# Side chains at the interface of a DUF6881 minibinder

The starting design is a helical minibinder of 72 residues that rests its third helix against a bacterial DUF6881 domain-containing protein. All structures and binding effects described here come from computation, not from experiment.

Target sequence: MKYYKRNWDEPRGDEFDFWGTSLWYFECGEDDYALRQIEVYGDGTVLKYDENHPEDQYGKLSEAPFEADEFAEFEITKEEFENIWLNEQ

Starting design: SNYNFAEARKLREIIFEKIGKAFFEAKTPEEFAAGLQKIRKEAGMTEKEFGKFLRAFFFKIAFILKKVKALQ

Modelled complex:
């Protein structure tokens, strides 16, 4: 498995722009698709997605592959991902 | 859960390819936005459904939009 953290420096582009910019965390399987996803916004809003909760009214689990040559610079440890996943609501 | 991962990916790949073509052909952000609306309507999606589709491909779509904005 691979784990990533990537910042996005712009608002969402929808009615939730006031949440601010976001930090995105991913757990990716061997097929390079996301298994778990966390979005942490500047205002403190947290969105979490997984196989059992793949979407809500705000978004959904990513459906694009996380190619290693594009995402290698954003790689983090499983421990860093789990810390956010377990401690953010 | 049995409808069907391969078919869903294939449909999404077709839609994503059309978005890329619309980006490549657009000369202005307004032309790209019009292309996106055409793609949405042809796919039979509401504005809300299309927004969720775009968010499922966020880092692919968002960078396209950044590149269009930078050409301003």
């Amino acid at each position: 498995m691979k784990y990533y953290k990537r910042n996005w420096d712009e608002p969402r582009g929808d009615e939730f722009d006031f949440w601010g910019t976001s930090l995105w965390y991913f757990e990716c399987g061997e097929d390079d698709y996301a298994l778990r996803q966390i979005e942490v916004y500047g205002d403190g809003t947290v969105l979490k997605y997984d196989e059992n909760h793949p979407e809500d009214q705000y978004g959904k689990l990513s459906e694009a592959p996380f190619e290693a040559d594009e995402f290698a610079e954003f790689e983090i440890t499983k421990e860093e991902f789990e810390n956010i996943w377990l401690n953010e609501q | 859960s049995n409808y069907n991962f391969a078919e869903a990916r294939k449909l999404r790949e077709i839609i994503f390819e059309k978005i890329g073509k619309a980006f490549f052909e657009a000369k202005t952000p307004e032309e790209f936005a019009a292309g996106l609306q055409k793609i949405r309507k042809e796919a039979g999606m509401t504005e809300k459904e299309f927004g969720k589709f775009l968010r499922a491909f966020f880092f692919k779509i968002a960078f396209i939009l950044k590149k269009v904005k930078a050409l301003q």

At one end of the contact, binder Lys52 forms a salt bridge with target Glu55. In the middle, binder Ala56 and Phe57 lie along the target loop spanning Lys60 to Ala64. Binder Phe58 and Phe59 face an aromatic patch around Trp8 and Trp24 on the target's strands. Each mutant is made from, and compared with, the best design so far, called the baseline.

## Helix 1 and the far end of helix 3

The first mutant carries Arg12→Tyr in binder helix 1, where the arginine has no consistent contact with the target. Predicted affinity decreases sharply. The mutant cannot be placed reliably on the target, and the contacts offer no explanation for so large an effect.

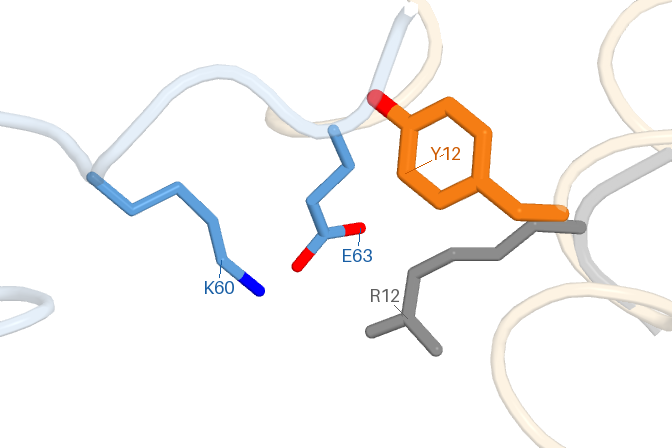
Binder Arg12→Tyr is overlaid on the baseline pose near target Lys60 and Glu63, with the old side chain gray, the new one orange and target residues blue. These views use one predicted model apiece and draw its polar contacts as dashes; a bond that most other predictions lack is treated as absent in the text.

Phe63→Gly removes a binder ring that only grazes target Arg6 and Trp8. This mutant underperforms badly in silico, and its binding position is uncertain. Glycine offers no side chain for packing and tends to destabilize helices, so both effects may contribute.

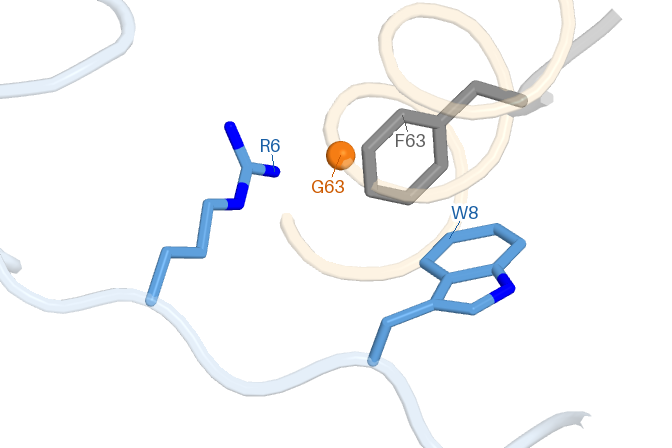
Binder Phe63→Gly is overlaid on the baseline pose beside target Arg6 and Trp8.

Phe63→Gln replaces the same lightly touching ring with a polar amide. The change is expected to hurt, though less than glycine, and again no clear binding mode emerges. Glutamine suits a helix well, which suggests that the ring itself supplies something useful.

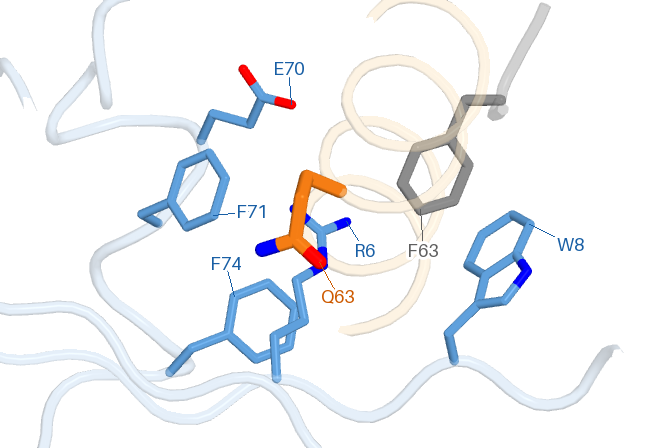
Binder Phe63→Gln is overlaid on the baseline pose near target Arg6, Trp8, Glu70 and Phe71.

## The middle of helix 3

Binder Ala56 sits against target Lys60 and Glu63, while its backbone hydrogen-bonds to Ser62 and Glu63. The Ala56→His mutant is far inferior by the score and has no dependable placement. Where a backbone approaches the target this closely, there is probably no room for an imidazole ring.

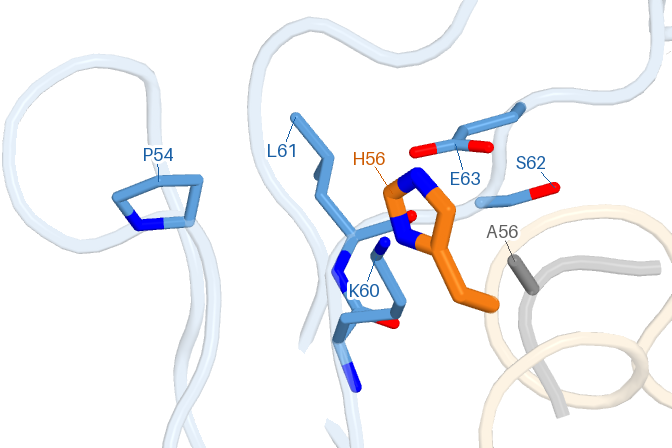
Binder Ala56→His is overlaid on the baseline pose against target Lys60, Ser62 and Glu63.

Phe58→Gln exchanges a binder ring that lies against target Trp8 and Trp24 for an amide. Predicted affinity increases greatly, and this mutant becomes the baseline. Glutamine still touches both tryptophans, while binder Arg55 switches its salt bridge from target Glu39 to Asp14. A slender, flexible side chain may fit beside the tryptophans more easily than a rigid ring, letting the helix settle differently.

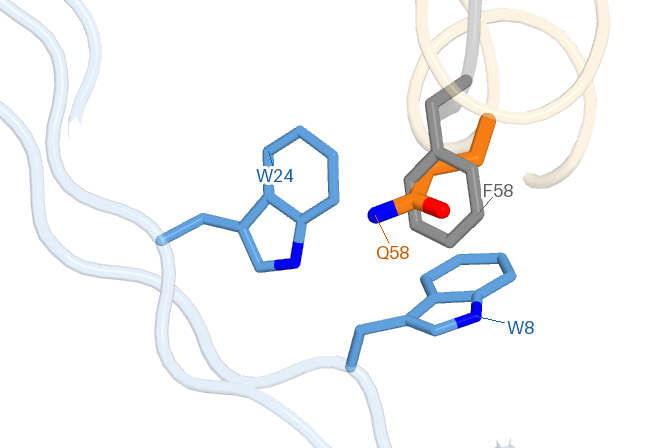
Binder Phe58→Gln is shown with target Trp8 and Trp24.

Next door, binder Phe59 occupies a pocket formed by target Arg6, Asn7, Trp8, Trp24, Phe26 and Phe71. Phe59→Glu is expected to hurt severely, and it leaves the arrangement of the complex unresolved. The likely cost is that of drawing a carboxylate out of water into largely aromatic surroundings, on top of losing the ring's packing.

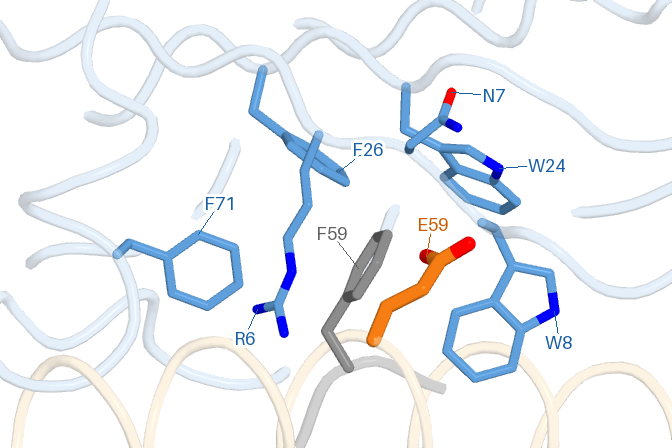
Binder Phe59→Glu is overlaid on the baseline pose among target Trp8, Trp24, Phe26 and Phe71.

## Behind the contact surface

Ile14→Ala shortens a residue of binder helix 1 that makes no lasting contact with the target. The mutant underperforms in silico. Alanine does not engage the target either, but contacts shift elsewhere: binder Arg12 approaches the like-charged target Lys60, and binder Lys52 leaves target Gln57. The effect is presumably indirect, perhaps through the way the binder's helices pack together.

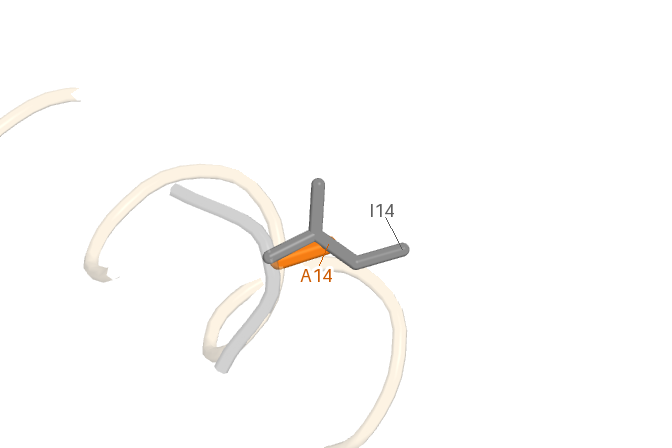
Binder Ile14→Ala is shown with the baseline overlaid on the mutant's pose and no target residue near enough to draw.

## The aromatic patch and the neighboring loop

Phe59→Ile puts a branched aliphatic side chain in place of the binder ring that fills the aromatic pocket. Predicted affinity decreases steeply, with no trustworthy model of the bound state. Hydrophobicity alone seems insufficient, since isoleucine lacks the reach and flat face of phenylalanine.

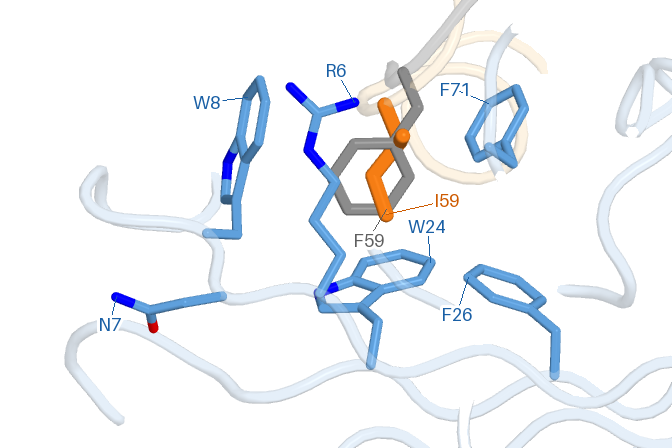
Binder Phe59→Ile is shown with target Trp8, Trp24, Phe26 and Phe71.

In the current baseline, binder Ala56 rests on target Lys60. Ala56→Thr is far inferior by the score. Threonine keeps that contact and adds packing and a backbone hydrogen bond with target Ser62, so the contacts alone do not account for the loss. Together with histidine, it suggests a site with little spare room, and threonine's branching near the backbone also suits helices poorly.

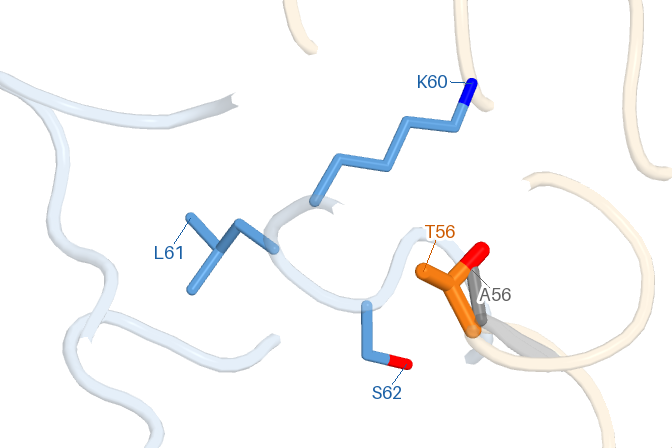
Binder Ala56→Thr lies beside target Lys60, Leu61 and Ser62.

Phe59→Gln offers the aromatic pocket a neutral amide instead of the binder's ring. This mutant underperforms by a wide margin in silico and finds no well-defined position. Glutamate's charge therefore seems to be only part of the problem at this site. The same exchange that is favored at position 58 is disfavored one residue along, probably because position 59 is more enclosed.

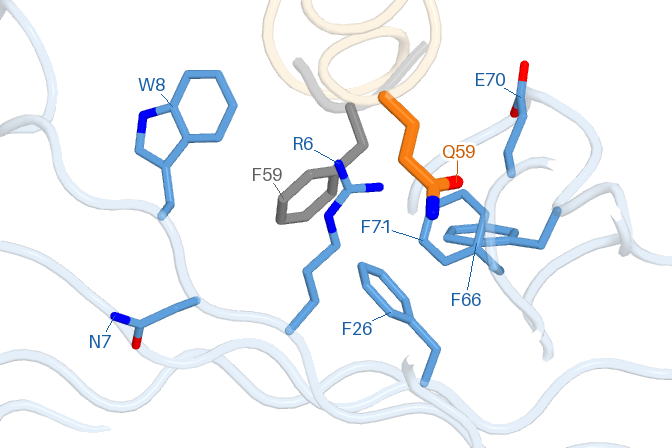
Binder Phe59→Gln is overlaid on the baseline pose near target Arg6, Trp8, Phe26 and Phe71.

Gln58→Val makes the binder residue lying on target Trp8 and Trp24 shorter and nonpolar. The change is expected to hurt greatly. Valine touches both tryptophans too, so no lost partner explains it. Glutamine's length, polar tip or greater tendency to form helices may be what matters.

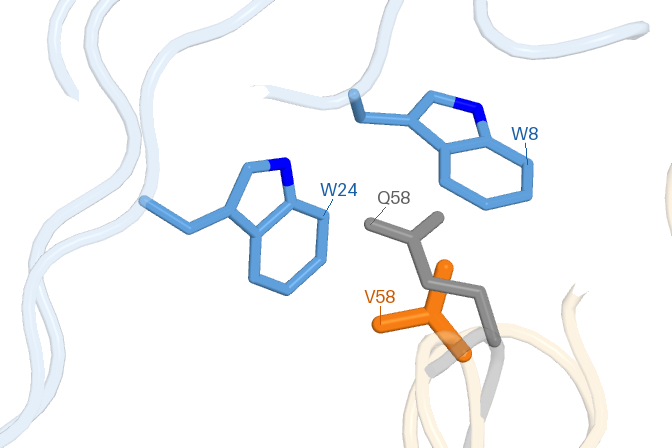
Binder Gln58→Val is shown against target Trp8 and Trp24.

Gln58→His places a polar ring at the same site by the two tryptophans. Predicted affinity decreases markedly. Histidine keeps target Trp24 but leaves Trp8, contacting Phe66 and Phe71 and hydrogen-bonding to Ser62. Taken with phenylalanine and valine, this suggests that the site prefers a flexible amide to either a ring or a short branch.

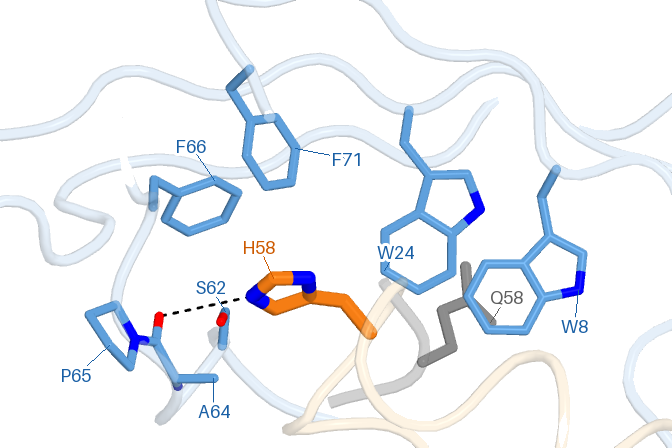
Binder Gln58→His is shown with target Trp8, Trp24, Ser62, Phe66 and Phe71.

Binder Phe57 leans on Glu63 and Ala64 of the target loop. The Phe57→Asn mutant strongly outperforms the baseline in silico and replaces it, carrying Gln58 along. Asparagine hydrogen-bonds to target Ser62 and to the backbone of Glu63 and Ala64, while binder Arg9 gains a salt bridge with target Asp31. Loops often expose backbone groups that a phenyl ring cannot satisfy, so a short amide is plausibly the better partner. The gain comes even though binder Arg12 now sits near target Lys60.

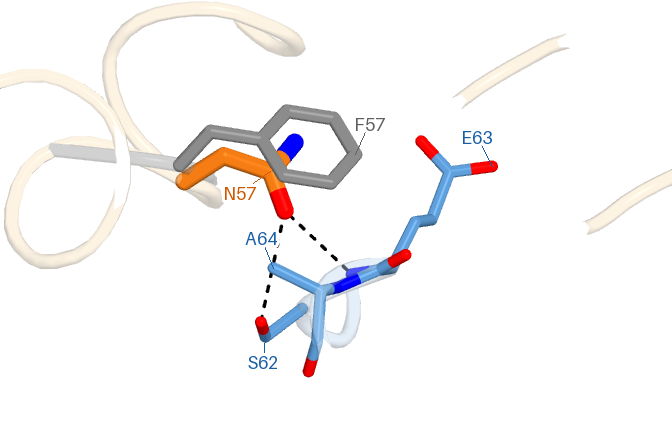
Binder Phe57→Asn lies along target Ser62, Glu63 and Ala64.

## The rim of the interface

Phe63→Tyr adds a hydroxyl to the binder ring, which now rests on target Glu70. Predicted affinity is essentially unchanged, and the baseline keeps phenylalanine. Tyrosine makes the same contact. Given the earlier glycine and glutamine results, an aromatic ring appears useful here, with the hydroxyl making little difference.

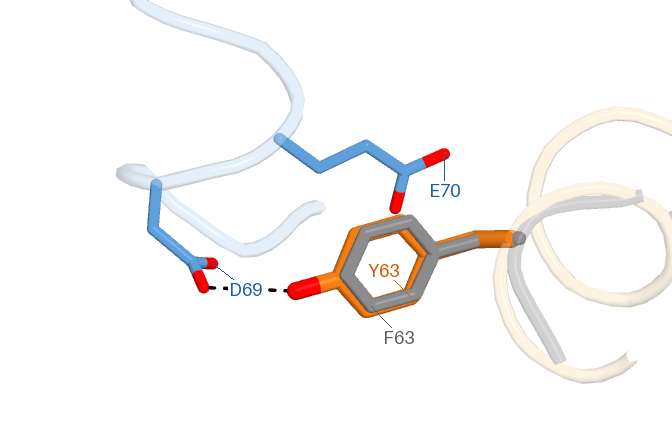
Binder Phe63→Tyr is shown beside target Asp69 and Glu70.

From helix 1, binder Phe16 reaches across to target Ala64. Phe16→Val is inferior by the score. Valine makes no stable contact with the target, and new contacts from binder Ala56, Asn57 and Lys60 do not make up the difference. The larger side chain probably helps helix 1 brace against the loop.

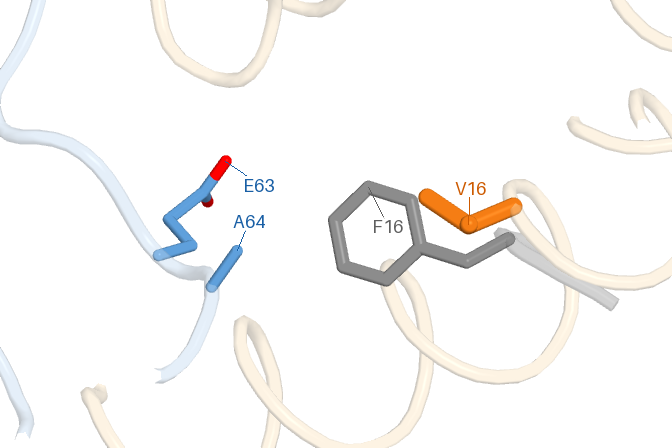
Binder Phe16→Val is shown near target Glu63 and Ala64.

## Inside the aromatic pocket

Phe59→Ile now appears on the baseline containing Asn57, where the binder ring touches the same pocket residues as before. The mutant underperforms in silico, though by less than last time. Isoleucine sits in the pocket but misses target Asn7, and binder Arg55 and Gln58 both lose contact with target Trp24. The hydrogen bonds from Asn57 may help hold an imperfect fit in place.

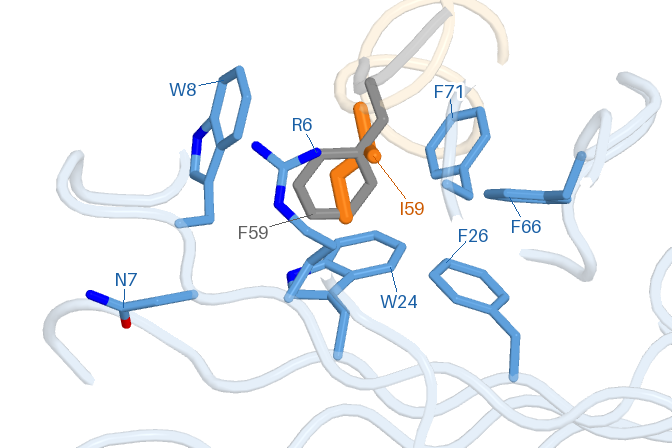
Binder Phe59→Ile is shown among target Asn7, Trp8, Trp24, Phe26 and Phe71.

Phe59→Val trades that pocket-filling ring for a still smaller branch. Predicted affinity decreases substantially. Valine reaches target Arg6, Trp24 and Phe26, but not Asn7, Trp8 or Phe71. The order on this baseline, phenylalanine above isoleucine above valine, is consistent with a pocket that needs to be filled.

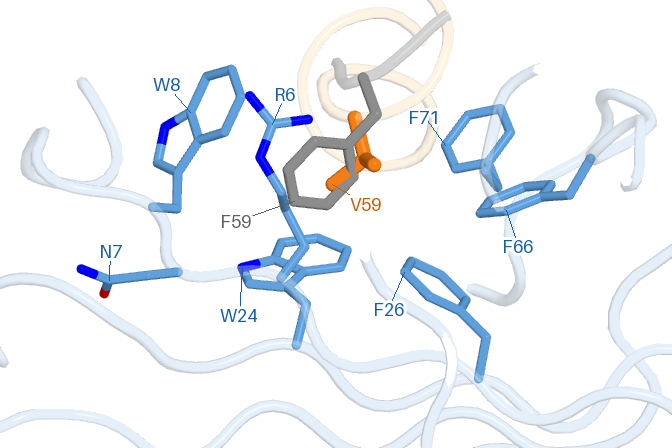
Binder Phe59→Val is shown with target Arg6, Trp8, Trp24, Phe26 and Phe71.

## Where helix 1 meets the loop

Binder Arg12 now forms a salt bridge with target Glu63 and lies close to the positively charged target Lys60. Arg12→Ala is expected to help, and it joins the baseline. Alanine only brushes Glu63, but binder Arg9 now packs against that residue, and binder Phe5 meets target Glu51 and Pro54. Removing bulk and a repulsive charge may let helix 1 settle closer. Size would also fit the earlier result with tyrosine, which is neutral but large, although that mutant has a different baseline.

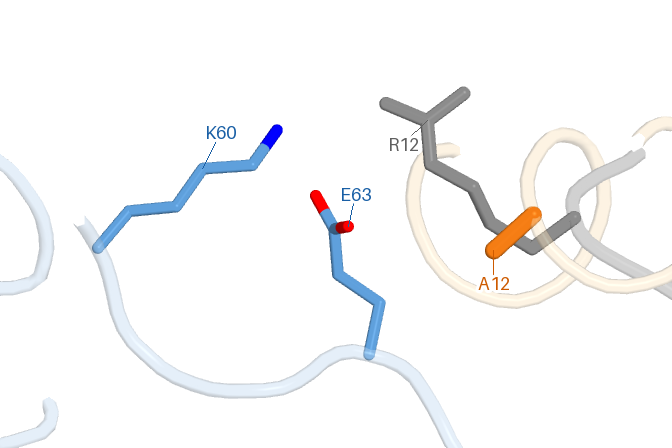
Binder Arg12→Ala is shown beside target Lys60 and Glu63.

## The whole interface

The best design in the series combines Phe58→Gln, Phe57→Asn and Arg12→Ala. It is far superior to the starting design by the score, and its interface is modelled with confidence.

Final design: SNYNFAEARKLAEIIFEKIGKAFFEAKTPEEFAAGLQKIRKEAGMTEKEFGKFLRANQFKIAFILKKVKALQ

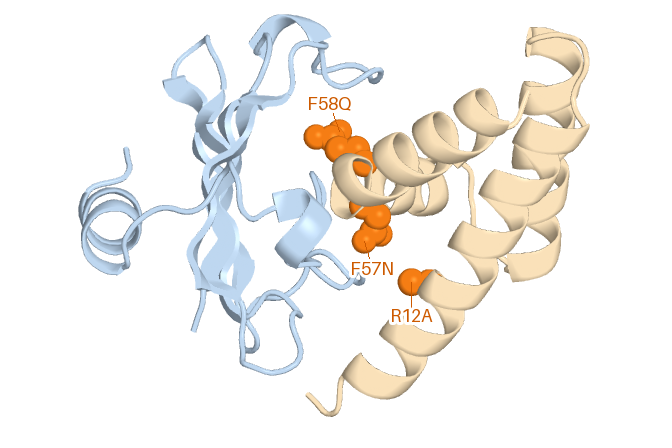
The final complex is shown with the target pale blue, the binder pale orange and the side chains that differ from the start as orange spheres.

The predictions favor a binder whose third helix presents four distinct side chains in a row. Position 56 does best with a small alanine against the target loop, and position 57 with an asparagine that hydrogen-bonds to the loop's backbone. Position 58 prefers glutamine, which lies on both target tryptophans and, in the final model, hydrogen-bonds to Trp8. Position 59 calls for phenylalanine to fill the aromatic pocket.

Around this center, the predictions favor an aromatic ring at binder position 63, the large hydrophobic side chains of Ile14 and Phe16, and a small residue at 12. In the final model, binder Arg9, Lys52, Arg55 and Lys60 pair with target Asp31, Glu55, Asp14 and Glu70, respectively, although no mutant tests those bridges directly. The changes to avoid, as computed, are added bulk at 56, tyrosine at 12, phenylalanine at 57, rings or short branches at 58, and smaller or polar replacements for the ring at 59.